Tuning a nanobody against a CdiI immunity protein domain

The nanobody covered a surface of helices and adjoining loops on its target, a CdiI immunity protein domain-containing protein from Nonomuraea. This surface mixed polar and charged side chains with methionines and aromatic rings. All structures and outcomes described here came from computation and remain predictions, untested by experiment.

Target sequence: MGAIGSMSDRDLQTIKECLHAAVDGPFFPDWEFQTLMGFSREEVSAIAQAWPHTDDPGEQDDAVNNVLNMLLGYPHGQWSSWPEYSSATPQDIARLLARWRGDDGFDSTPEGTFDRLR

Starting nanobody: QVQLVESGGGLVQAGGSLRLSCAVSGRTRGIFALGWFRQAPGKEREFVATIFWGGGSTLYADSVKGRFTISRDTAKNMVFLQMNSLKIEDTALYYCAVIYNVIFIDPNYEESVDYWGQGTQVTVSS

Numbering is sequential along each chain and follows no antibody scheme. Residues belong to the nanobody unless marked as the target's. Each variant was made from and compared with the current lead, initially the starting nanobody.

1. The first variant changed G to S at position 54, in the CDR2 binding loop, and Y to H at position 100, in CDR3. G54 had grazed target M37, G38 and N66, and the Y100 backbone had hydrogen-bonded to target R101. Predicted affinity was lower. The variant could not be placed reliably on the target, so contacts offered no explanation.

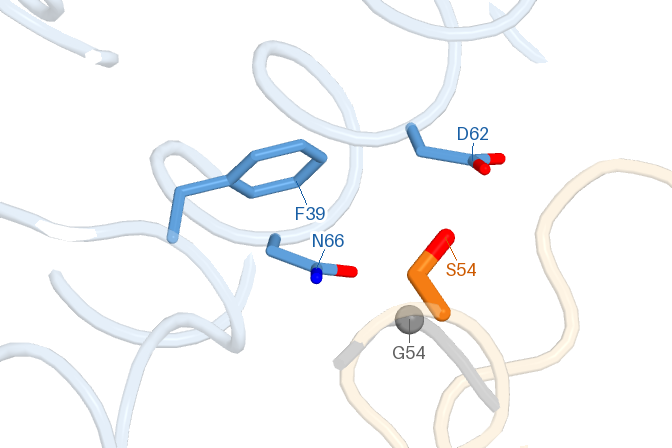
G to S at position 54, overlaid on the lead's pose, with the old residue gray, the new one orange and target F39, D62 and N66 blue. Throughout, dashed lines are the polar contacts of just the one model drawn; the description keeps to bonds found in a majority of the models.

2. Next came F to N at position 32 in CDR1 and N to M at position 101 in CDR3. F32 had rested against target N66, N69 and M70, while N101 had hydrogen-bonded to target R101 and touched target T113 and F114. The variant ranked lower. Its pose was uncertain, but losing either the ring's broad surface or the amide's hydrogen bond could have been costly.

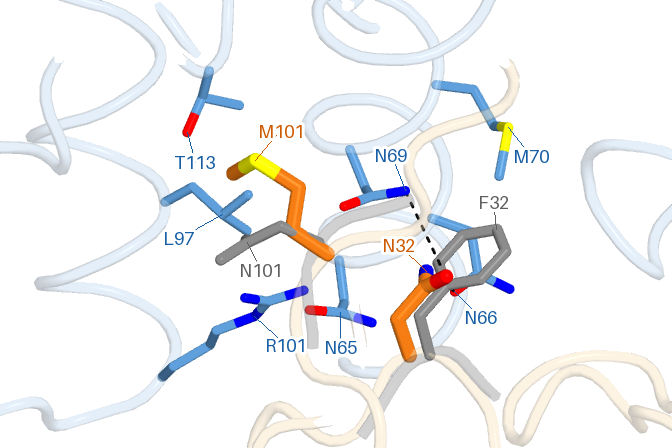
F to N at position 32 and N to M at position 101, with target N66, N69, M70 and R101.

3. G to S at position 30 in CDR1 accompanied V to P at position 102 in CDR3. G30 had brushed target N65 and R101. V102 had contacted target M70 and made a backbone hydrogen bond to target N69. Predicted binding was weaker, with no dependable pose. Proline lacks a backbone NH and restricts loop shape, so it may have disturbed that bond.

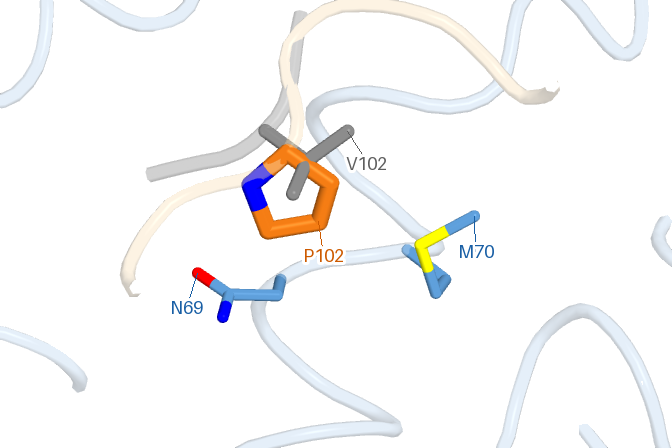
V to P at position 102, beside target N69 and M70.

4. This variant combined G to S at position 30, Y to S at position 100 and S to Y at position 112 in CDR3. G30 and Y100 had both met target R101, whereas S112 had no lasting contact. It ranked lower. Its placement was unresolved, leaving the cause open.

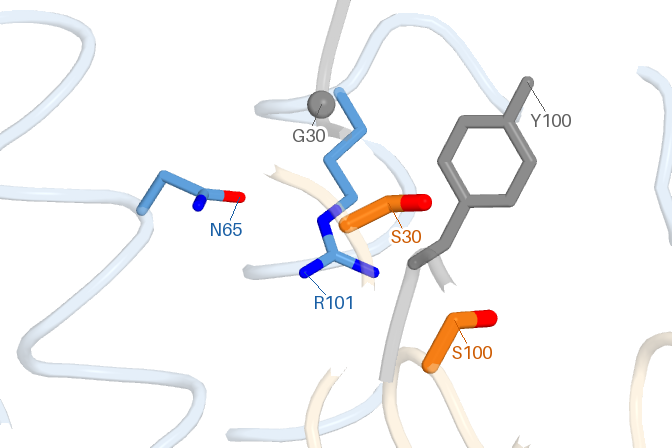
Y to S at position 100 and G to S at position 30, with target N65 and R101.

5. The mutations were G to S at position 55 in CDR2, Y to R at position 100 and V to R at position 102. G55 had skimmed target G38, Y100 had bonded to target R101, and V102 had engaged target N69 and M70. Predicted affinity was lower, and no clear pose emerged. Added positive charge near target R101 may have been unfavorable.

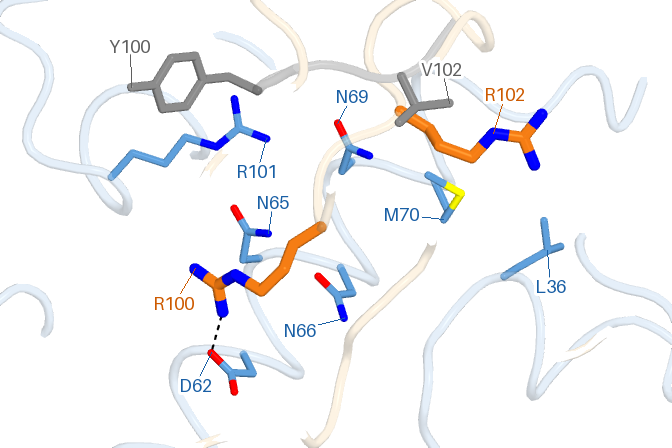
V to R at position 102 and Y to R at position 100, with target N69, M70 and R101.

6. F to L at position 52 in CDR2 came with I to P at position 103 and D to E at position 114 in CDR3. F52 had leaned on target L36, I103 had lain against target T113, F114 and L117, and D114 had hydrogen-bonded to target S108. The variant ranked higher and became the current lead. L52 met target M37, P103 had no stable partner, and E114 only grazed target S108 and P110. R27 and F104 lost packing, but the backbones of I31, G54 and Y100 gained hydrogen bonds to target N65, N66 and N69, respectively. The loops may have settled better against these helical asparagines, though no single mutation could be credited.

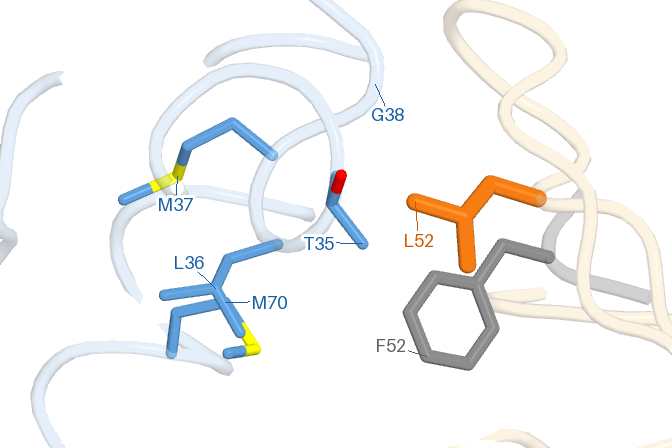
F to L at position 52, near target L36, M37 and G38.

7. N to Q at position 101 was paired with V to Y at position 102. N101 had bonded to target R101 and touched target F114; V102 had bonded to target N69 and touched target M70 and G73. Predicted binding was much weaker. Q101 made only glancing contacts, while Y102 kept its backbone bond but lay against target L72 and F114. G30 and Y100 lost backbone bonds, and R27 approached the like-charged target R101. The larger side chains probably shifted the surrounding loops.

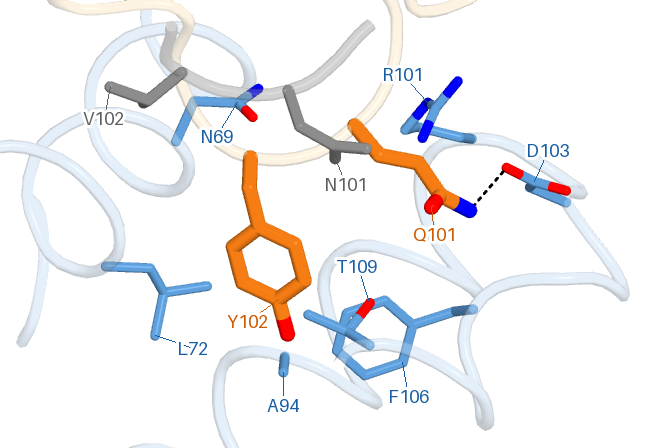
V to Y at position 102 and N to Q at position 101, with the lead overlaid on the variant's pose near target N69, L72 and R101.

8. The next variant changed L to I at position 52 and E to R at position 111 in CDR3. L52 had contacted target M37, while E111 had no consistent partner. Predicted affinity was higher, making this the current lead. I52 reached both target M37 and G38, S57 bonded to the backbone of target G38, and R27 and Y100 settled against target F106, although F32 and S57 lost some packing. Isoleucine's branching may have suited this target loop. R111 stayed unengaged, but an effect of its charge could not be excluded.

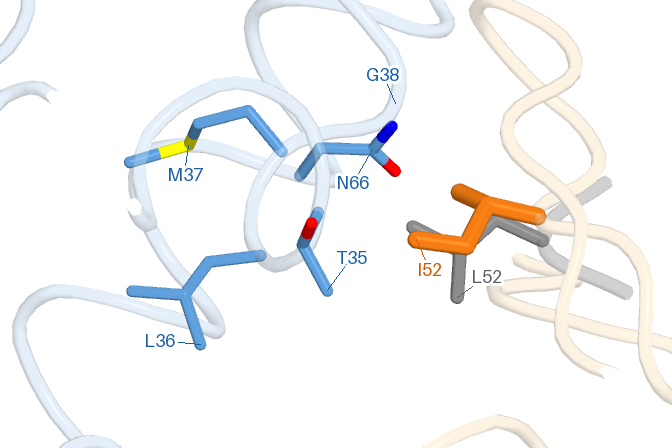
L to I at position 52, near target M37, G38 and N66.

9. Y to P at position 100 was combined with F to L at position 104 in CDR3. Y100 had made backbone bonds to target N69 and R101 and rested on target F106 and S108; F104 had brushed target G73. The variant ranked far lower. P100 kept only the bond to target R101, L104 had no regular contact, and G30 and I31 lost their bonds to target N65. Losing both the aromatic ring and the backbone NH at position 100 may have loosened CDR1 too.

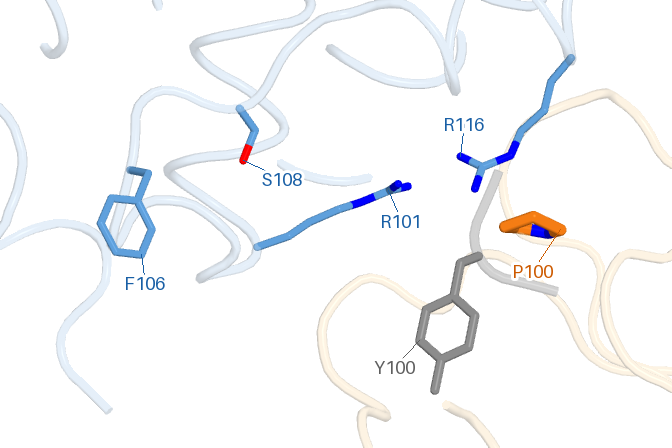
Y to P at position 100, with target R101, F106 and S108.

10. Here the mutations were G to Q at position 54 and Y to H at position 109 in CDR3. The G54 backbone had bonded to target N66, and Y109 had lightly touched target T35. Predicted affinity was much lower, and the binding geometry was uncertain. Together with the earlier serine variant, this suggested that position 54 might have little room for a side chain.

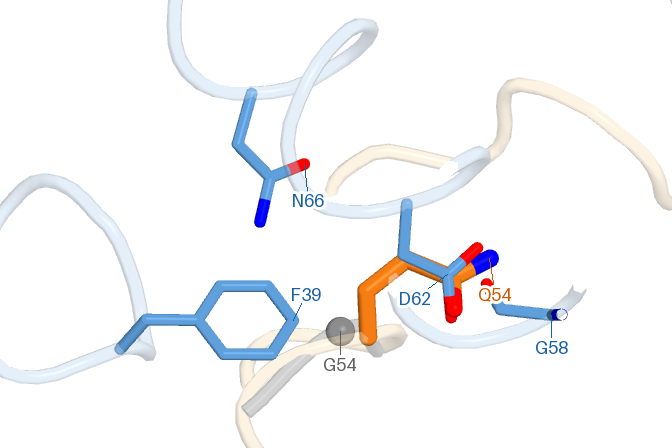
G to Q at position 54, overlaid on the lead's pose near target F39, D62 and N66.

11. Y to N at position 100 accompanied P to G at position 103. Y100 had engaged target N69, R101, F106 and S108, and P103 now sat against target F114. Predicted binding was weaker. N100 retained only the backbone bond to target R101, and G103 skimmed target G73. F32 and S57 gained packing, but R27 left target F106, and S57 and N101 lost hydrogen bonds. Less aromatic surface and a floppier loop were plausible causes.

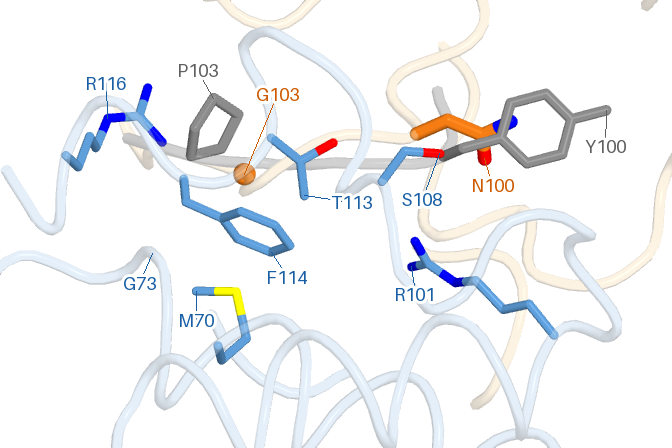
Y to N at position 100 and P to G at position 103, with target G73, R101, S108 and F114.

12. This variant changed F to Q at position 32, Y to S at position 109 and Y to R at position 115 in CDR3. F32 had covered target N66 and M70, Y109 had grazed target T35, and Y115 had leaned on target F106. It ranked far lower and lacked a trustworthy pose. As with asparagine earlier, a polar amide at position 32 may have replaced the ring poorly, though the lost tyrosines could also have mattered.

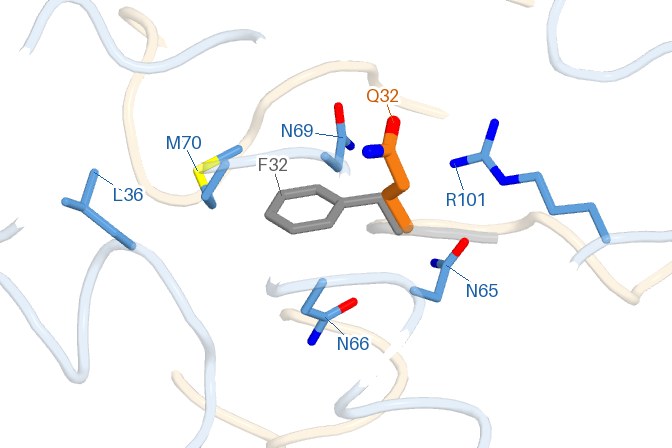
F to Q at position 32, overlaid on the lead's pose near target N66, N69 and M70.

13. G to S at position 30 was paired with S to A at position 57 in CDR2. The G30 backbone had bonded to target N65 and R101, and S57 to the backbone of target Q34 and G38. Predicted binding was far weaker, with no reliable placement. Alanine lacks serine's hydrogen-bonding hydroxyl, and a side chain at position 30 may have crowded a close approach.

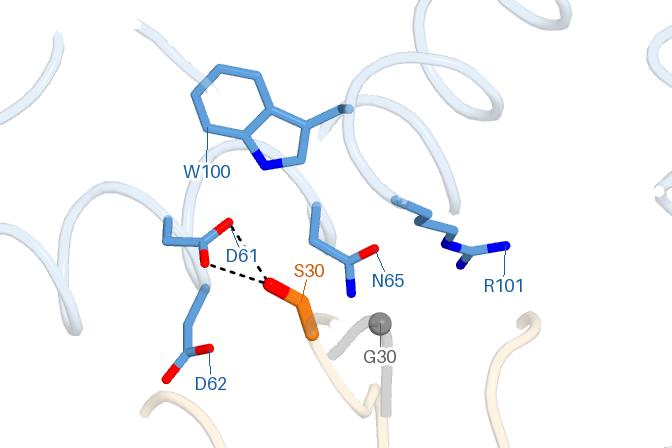
G to S at position 30, with target D61, N65 and R101.

14. Within CDR3, P to L at position 103 came with I to N at position 105. P103 had touched target F114, and I105 had rested on target Y74 and P75. The variant ranked higher and became the current lead. L103 only brushed target G73 and T113, while N105 stayed against target P75 and formed a backbone-to-backbone hydrogen bond with target G73. F32 and V102 gained contact with target N69, and F104 with target P75, although G30, Y100 and N101 lost some contacts. Together, the mutations may have let CDR3 align better with the target backbone.

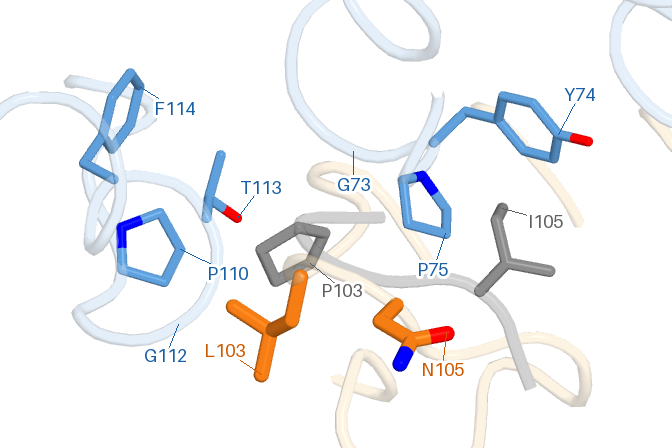
P to L at position 103 and I to N at position 105, with target G73, Y74, P75 and F114.

15. The mutations were R to F at position 29 in CDR1, Y to S at position 100 and V to P at position 102. R29 had formed a salt bridge with target D61 and bonded to the backbone of target W100 and R101. Y100 and V102 had both bonded to target N69 and touched target F106 and M70, respectively. Predicted affinity was far lower. The pose was unresolved, but phenylalanine cannot supply arginine's charge or hydrogen bonds, and the other mutations may have unsettled CDR3.

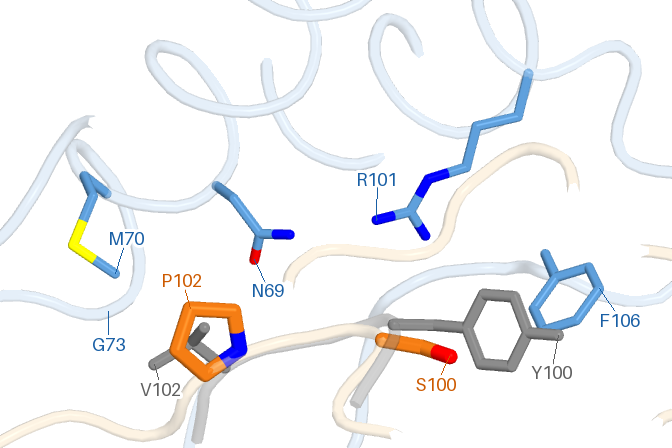
V to P at position 102 and Y to S at position 100, overlaid on the lead's pose near target N69, M70, R101 and F106.

Variant 14 was the best overall and ranked far higher than the start. It carried I52, L103, N105, R111 and E114.

Final nanobody: QVQLVESGGGLVQAGGSLRLSCAVSGRTRGIFALGWFRQAPGKEREFVATIIWGGGSTLYADSVKGRFTISRDTAKNMVFLQMNSLKIEDTALYYCAVIYNVLFNDPNYERSVEYWGQGTQVTVSS

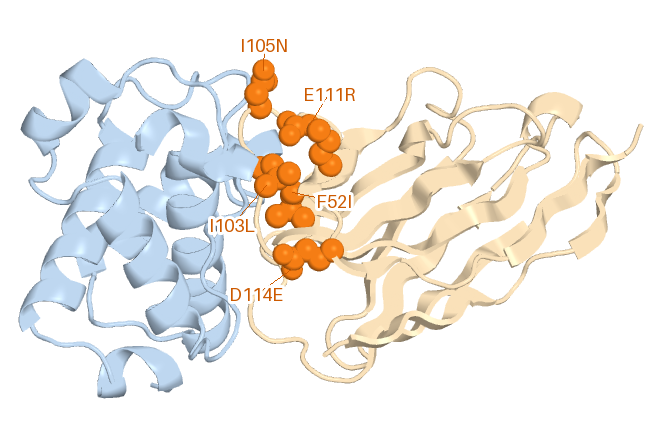
The final complex, with the target pale blue, the nanobody pale orange and side chains that differ from the start as orange spheres.

Because mutations always came in groups, preferences at single positions remained inferences. The predictions favored a binder whose backbone hydrogen-bonded to target N65, N66, N69 and G73, with glycines at positions 30 and 54 and a compact valine at 102. They favored aromatic rings at 32 and 100, against target M70 and F106, and a branched aliphatic residue at 52, beside target G38. Polar contacts came from arginines at 27 and 29, paired with target D103 and D61, a serine hydroxyl at 57 and an asparagine at 101. Position 103 accepted more than one shape, with leucine favored alongside asparagine at 105. The predictions disfavored variants that enlarged those glycines, removed those rings or the polar groups at 29, 57 and 101, or put proline or a bulky side chain at 102.